# Fitting a minibinder to an acidic surface with an exposed tryptophan

This site poses a mixed chemical problem: a tryptophan and a methionine lie among carboxylates and loop backbone, so a partner meets greasy and water-loving groups side by side. The target is a heavy-metal-associated domain-containing protein from Bacillaceae, and the binder is a helical miniprotein of 89 residues.

Target sequence: MNAALITRIISIENMDKGDEERLNQALNDVWGVRKVKLNPKNGEAVISFDEDAASFMDFEQAIKDCGYNILSADQ

Starting binder: MSEVEKKIEEAIELFEEILEIFTGLVEFLRENRGSLEEKQALNRLIRRAKKELKKLFDKYEEYITEEFYERIDRLFSEMTKLQEYLFSN

Predicted complex (target, then binder):
Amino acid sequence: MNAALITRIISIENMDKGDEERLNQALNDVWGVRKVKLNPKNGEAVISFDEDAASFMDFEQAIKDCGYNILSADQ
Amino acid sequence: MSEVEKKIEEAIELFEEILEIFTGLVEFLRENRGSLEEKQALNRLIRRAKKELKKLFDKYEEYITEEFYERIDRLFSEMTKLQEYLFSN
């Protein structure tokens, strides 16, 4: 009884189809992630994760570590 | 216990000790009005520990027992709570 799933959306600057695999791997490497869906058409990452195991800032930093800027994140 | 399992347990025990240290540092900065710079520095260390723990899990995944998995999962959960507490109002 310890799964606290939440879904968040991050808008990523200049994500294109060539970047999708790299970002997908980086986001899925975060402990507690359940599902990552990248949409290069609008630059959005939809991320579902266990809120008890991960902080949203882990995903933001994973994107930044890949060299991308974040335009907005829903909170 | 196999030699690999012994290595994994020793690593988990080290992370558990590191968690205790992080807990004390987070509490200290919160209670003593630590600067944003100090909180950000500690947060970077916690994030680094999380990355190293993930590497441990990935490297030895097929040898991770149910007990080891639960301890690793708890380590991630506790470090996440510390990060959120560190920056909470």

Every structure and every effect on binding described here comes from computation, not from experiment. Each mutant is made from the running best and compared with it.

## Around the target's Trp31 and its flanking helix

We begin with K50N and T80N. Binder Lys50 forms a salt bridge with target Asp58, while binder Thr80 lies along the target's Ala53–Ser55 loop, hydrogen bonding to its backbone. With this pair, the binder ends up binding far worse in the prediction. No reliable pose emerges, and either edit could be responsible.

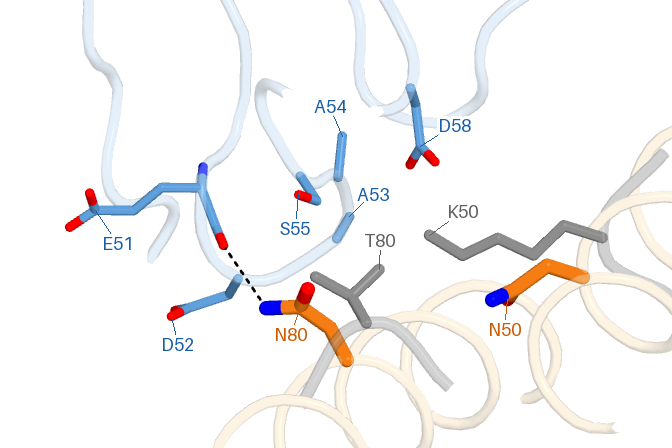
T80N and K50N beside target Glu51–Ser55 and Asp58, with old side chains gray, new ones orange and target residues blue. These views use one predicted model apiece and draw its polar contacts as dashes; the description keeps to bonds found in a majority of the models.

I72Y replaces an isoleucine resting against the target's Trp31. The change seems to hurt predicted binding badly. The complex is left uncertain; I suspect there is no room here for a phenol ring.

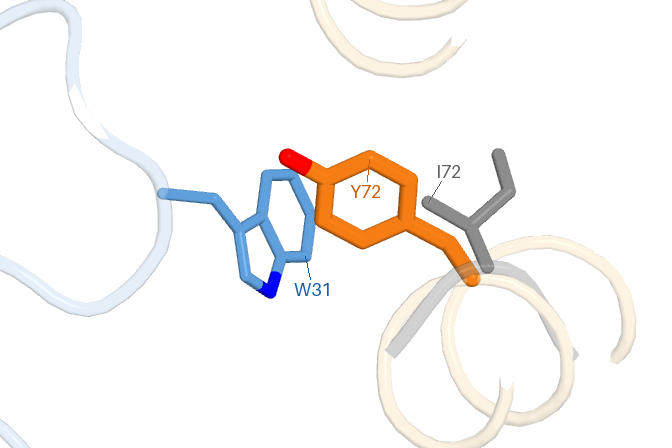
I72Y, laid onto the earlier design's pose, beside target Trp31.

N43M alters an asparagine that grazes target Met57, and F76L a phenylalanine that contacts target Trp31. So edited, the binder is expected to bind about as before, and neither edit is kept. The methionine packs against target Met57, and the leucine reaches target Trp31 and Ala53. Aromaticity may be dispensable at position 76, though the methionine could be masking a cost.

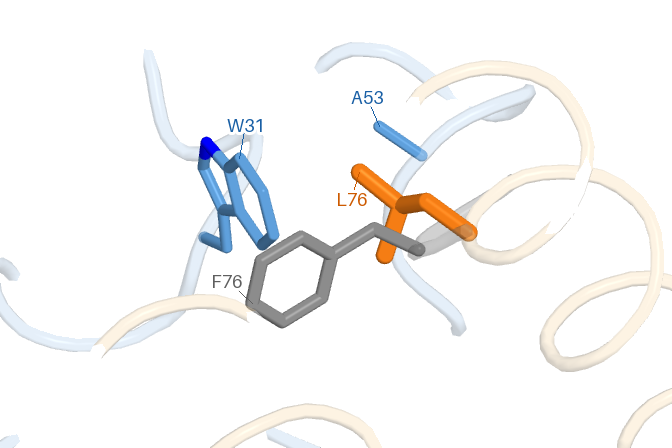
F76L with target Trp31 and Ala53.

Next come K51Y, at a lysine paired with target Asp65, and F76S, at that same phenylalanine. As for these edits, the binder ends up with far weaker computed binding. It cannot be placed with confidence. Serine probably covers the indole poorly, but losing the salt bridge may also matter.

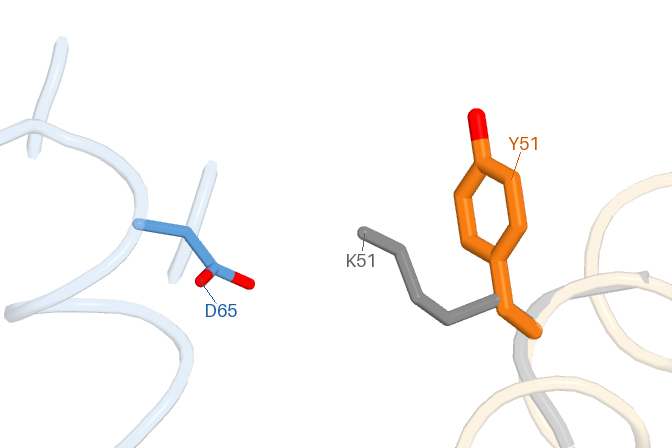
K51Y, superposed on the earlier design's pose, near target Asp65.

F57A and F76Y alter two phenylalanines that both touch target Trp31. The double change seems to do great harm to modelled binding. Without a dependable pose or separate edits, I cannot distinguish a cavity at 57 from an awkward hydroxyl at 76.

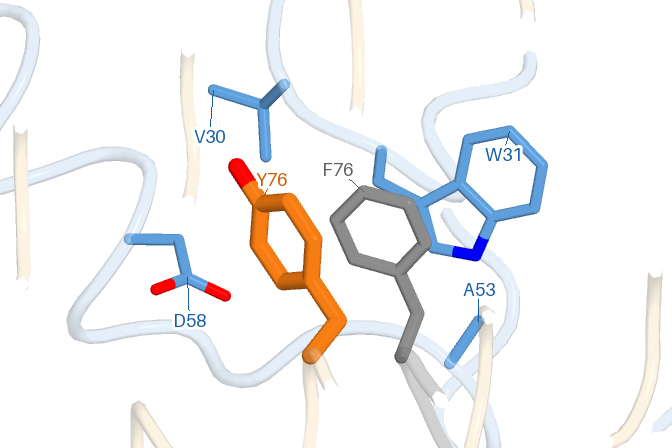
F76Y among target Val30, Trp31, Ala53 and Asp58.

R48E changes an arginine with no lasting target contact, and D73W an aspartate that touches and hydrogen bonds to target Trp31. The binder is now predicted to bind more readily, and this mutant replaces the start as the running best. Binder Trp73 spans target Trp31, Asp50 and Ala53, and binder Gln83 gains a hydrogen bond to target Asp58. Broader packing plausibly outweighs the aspartate's lost hydrogen bond, although R48E, still without steady contact, may share the credit.

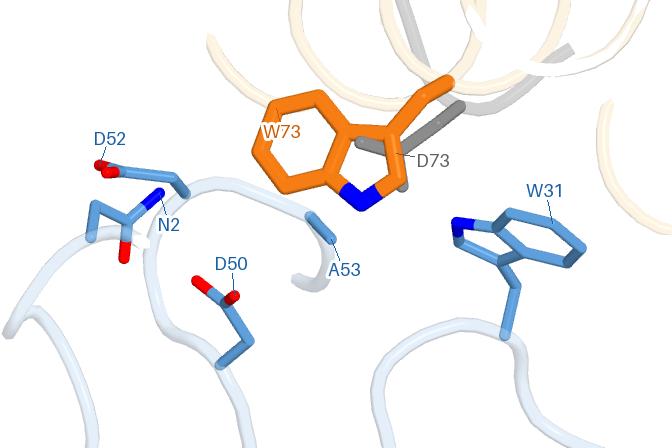
D73W with target Trp31, Asp50, Asp52 and Ala53.

I72V and F76A shorten two side chains lying against target Trp31. Here the binder ends up binding far worse, by the calculation. It finds no convincing pose, perhaps because the surface that receives the indole is hollowed out.

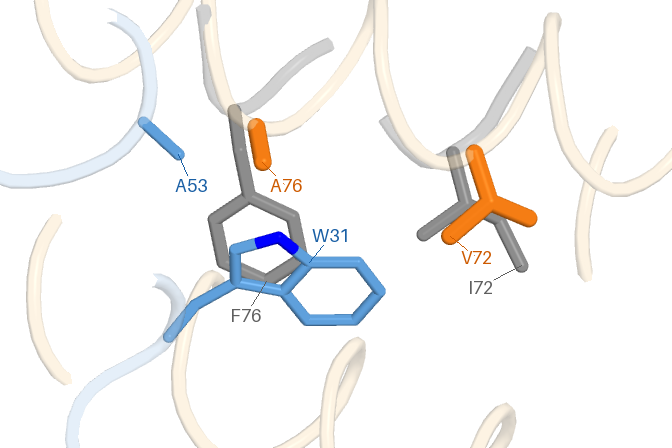
F76A and I72V beside target Trp31 and Ala53.

F76V edits just the phenylalanine of that pair. The change seems to hurt predicted binding severely. No pose is trustworthy, but short, β-branched valine presumably cannot fill space that phenylalanine or leucine can.

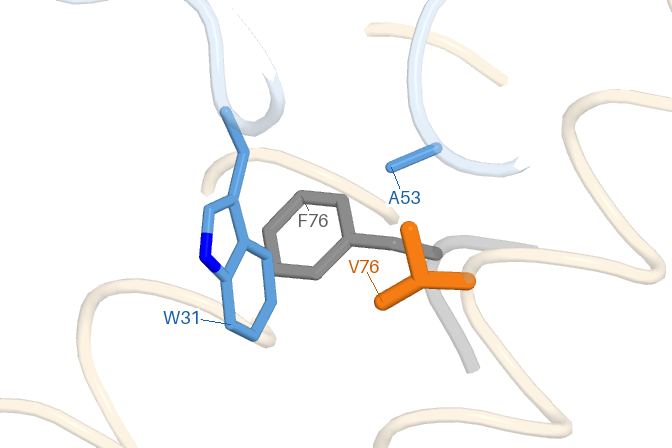
F76V next to target Trp31 and Ala53.

## The target's loop and Met57

N43G removes the side chain grazing target Met57, while S77Q replaces a serine hydrogen bonded to the backbone of target Asp52. Carrying both, the binder is expected to bind more readily and becomes the running best. Yet the glycine makes no steady contact, and the glutamine only brushes target Asp52. The contacts do not explain this gain.

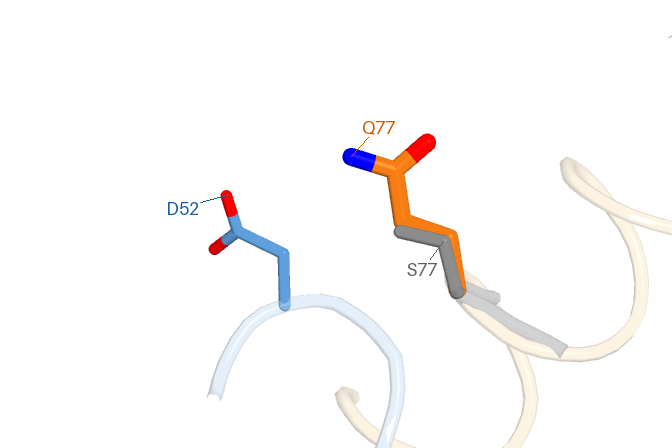
S77Q beside target Asp52.

On this new background, F76V again replaces the ring touching target Trp31. The binder ends up with much poorer predicted binding. This time there is a pose: the valine touches target Trp31 and Ala53, but binder Tyr69 loses contact with the indole. A short residue here may loosen the surrounding cluster.

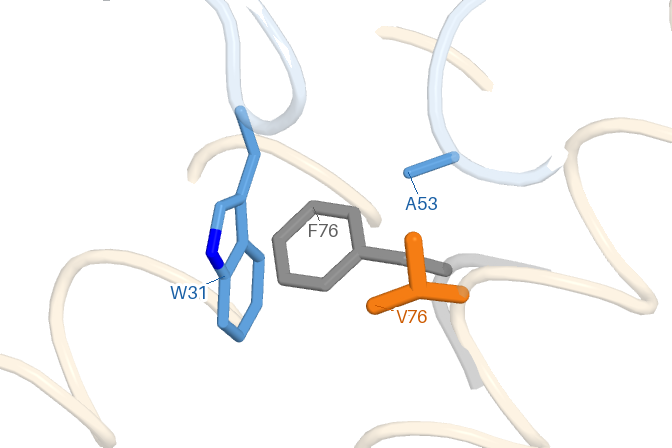
F76V with target Trp31 and Ala53.

F87L edits the phenylalanine resting on target Met57. The change seems to do next to nothing for modelled binding and is not carried forward. Leucine hardly reaches the methionine, but binder Gln83 now packs there, and binder Thr80 adds a hydrogen bond to the backbone of target Ala54, which may compensate.

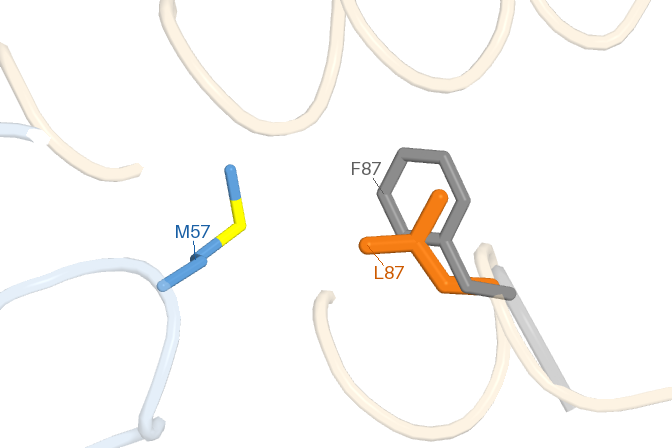
F87L beside target Met57.

## Along the target's acidic helix

R47S replaces an arginine that, in the running best, touches target Gln61 and holds target Asp58 by a salt bridge and a backbone hydrogen bond. Its companion, T80R, replaces the threonine on the target's loop. With these, the binder is predicted to bind less readily. The serine hydrogen bonds to target Asp58 and the new arginine pairs with target Glu51, while binder Glu84 loses its hydrogen bond to target Ser55. The new ion pair may not repay what is lost, though neither edit is isolated.

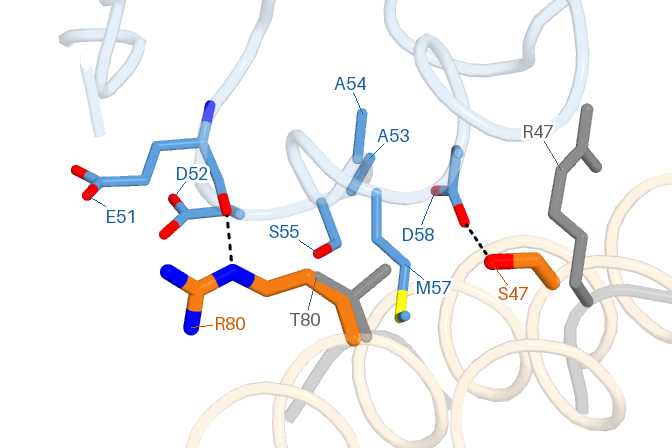
T80R and R47S with target Glu51–Ser55, Met57 and Asp58.

R47D reverses the charge of the same arginine facing target Asp58. As for this edit, the binder ends up binding far worse in the model. There is no credible pose, and repulsion from target Asp58 and Asp65 is the likely cause.

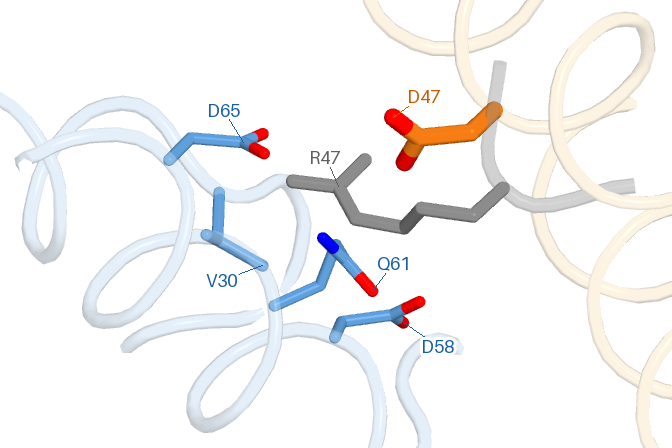
R47D near target Asp58, Gln61 and Asp65.

K50M replaces the lysine paired with target Asp58, and Q77H the glutamine brushing target Asp52. The combination seems to hurt computed binding greatly. The binder's placement becomes unreliable. I suspect the missing salt bridge, as with K50N, but both mutants carry a second edit.

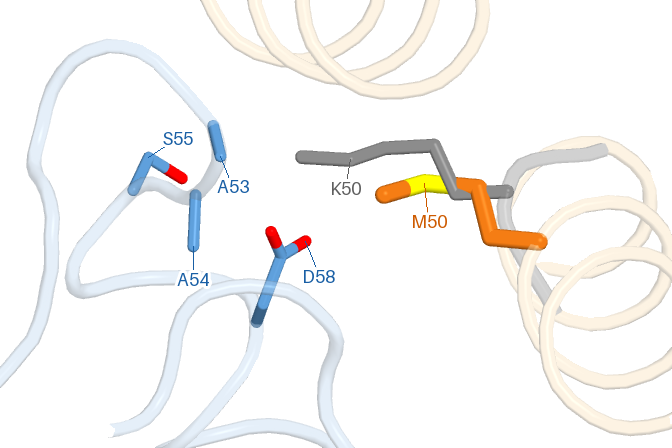
K50M with target Ala53–Ser55 and Asp58.

R47F puts a ring where the arginine meets target Asp58 and Gln61. The binder is now expected to bind more readily, making this the running best. Phenylalanine packs against both residues, although the arginine's polar bonds disappear, as does the bridge from binder Lys51 to target Asp65. The position apparently needs no positive charge, and a ring may cover this helix at a lower desolvation cost.

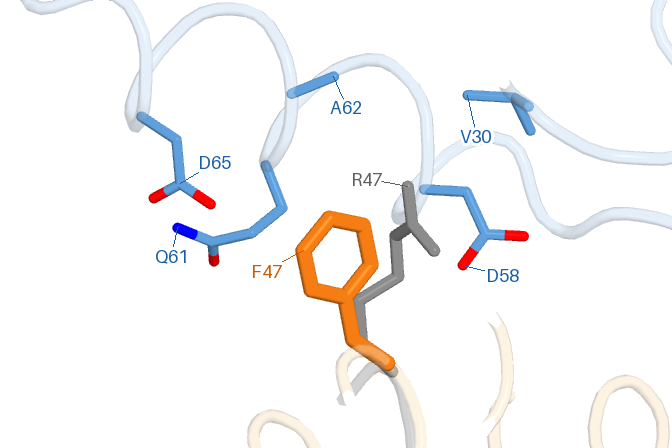
R47F among target Asp58, Gln61, Ala62 and Asp65.

## The rim of target Trp31 and the neighbouring patches

K54I swaps a lysine lying against target Trp31 for a branched hydrophobe. The binder ends up with far worse predicted binding. No clear pose remains; perhaps isoleucine cannot follow the indole as a flexible lysine does, or a favorable charge near target Asp29 is missed.

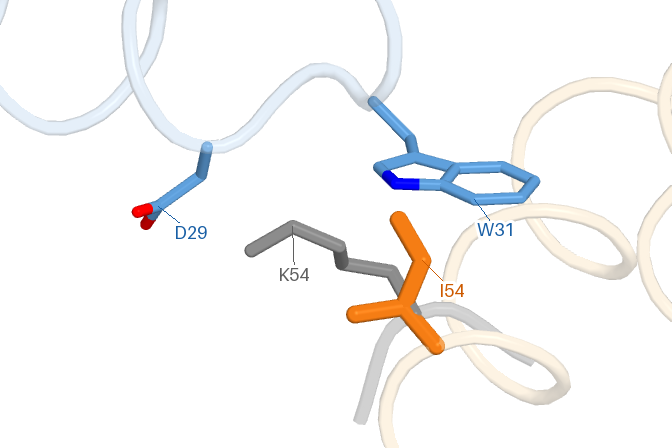
K54I beside target Asp29 and Trp31.

F47E and T80E replace the ring on target Asp58 and Gln61 and the threonine on the target's loop. The pair seems to hurt modelled binding heavily. The docking is uncertain, but both glutamates would face acidic surroundings, so repulsion is plausible at either.

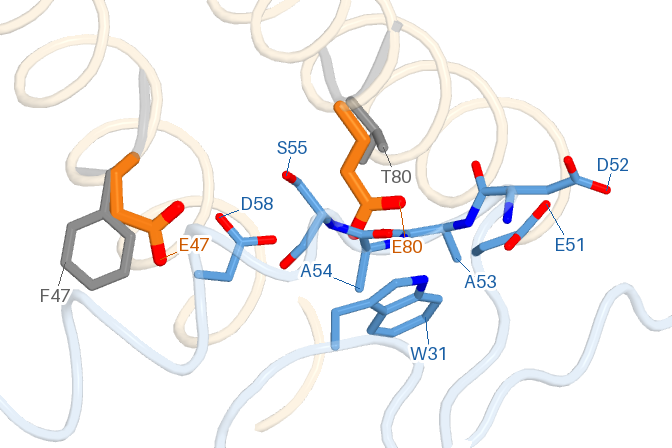
T80E and F47E, laid onto the earlier design's pose, with target Trp31, Glu51–Ser55 and Asp58.

Y69F takes the hydroxyl off a tyrosine touching target Trp31. The binder is now predicted to bind less readily. The ring still meets the indole, so the contacts leave the loss unexplained.

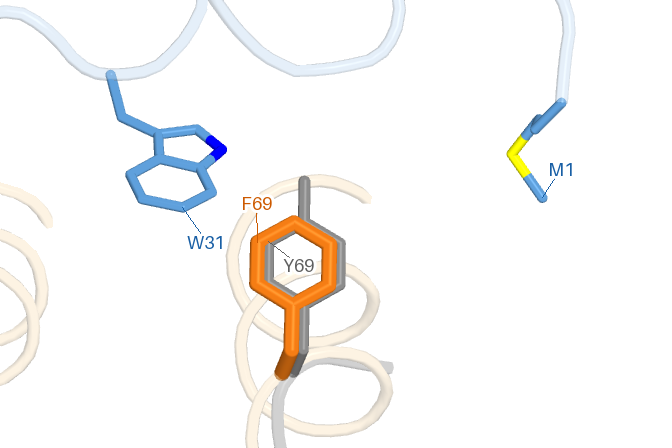
Y69F with target Met1 and Trp31.

## The whole interface

The best design overall carries N43G, R47F, R48E, D73W and S77Q, and is predicted to bind far better than the start, with a confidently modelled interface.

Its sequence: MSEVEKKIEEAIELFEEILEIFTGLVEFLRENRGSLEEKQALGRLIFEAKKELKKLFDKYEEYITEEFYERIWRLFQEMTKLQEYLFSN

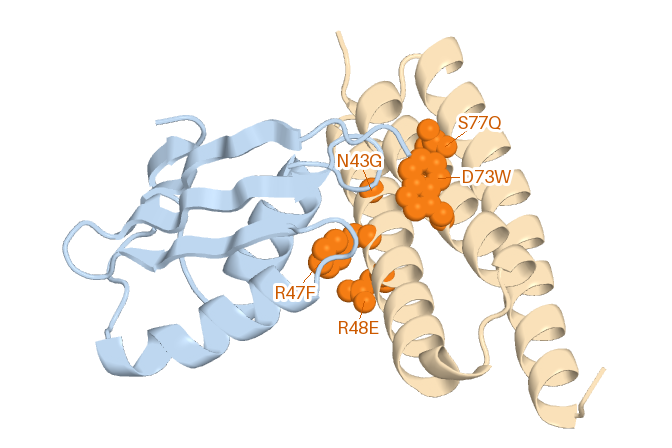
The final complex, with the target pale blue, the binder pale orange and side chains that differ from the start as orange spheres.

Above all, the predictions favor a close fit around target Trp31, supplied by binder Lys54, Phe57, Tyr69, Ile72, Trp73 and Phe76. Position 76 appears to need a sizeable hydrophobe, phenylalanine or perhaps leucine, and valine falls short. Shape and polarity seem to count too, since isoleucine at 54, phenylalanine at 69 and tyrosine at 72 are each disfavored.

Along the target's acidic helix, they favor phenylalanine at binder position 47 and, less certainly, a lysine at 50 to pair with target Asp58. Binder Thr80 is best left against the loop backbone, though it is never edited alone, while position 87 accepts phenylalanine or leucine beside target Met57. The main things to avoid are shrinking the side chains around the indole and placing a carboxylate at binder position 47.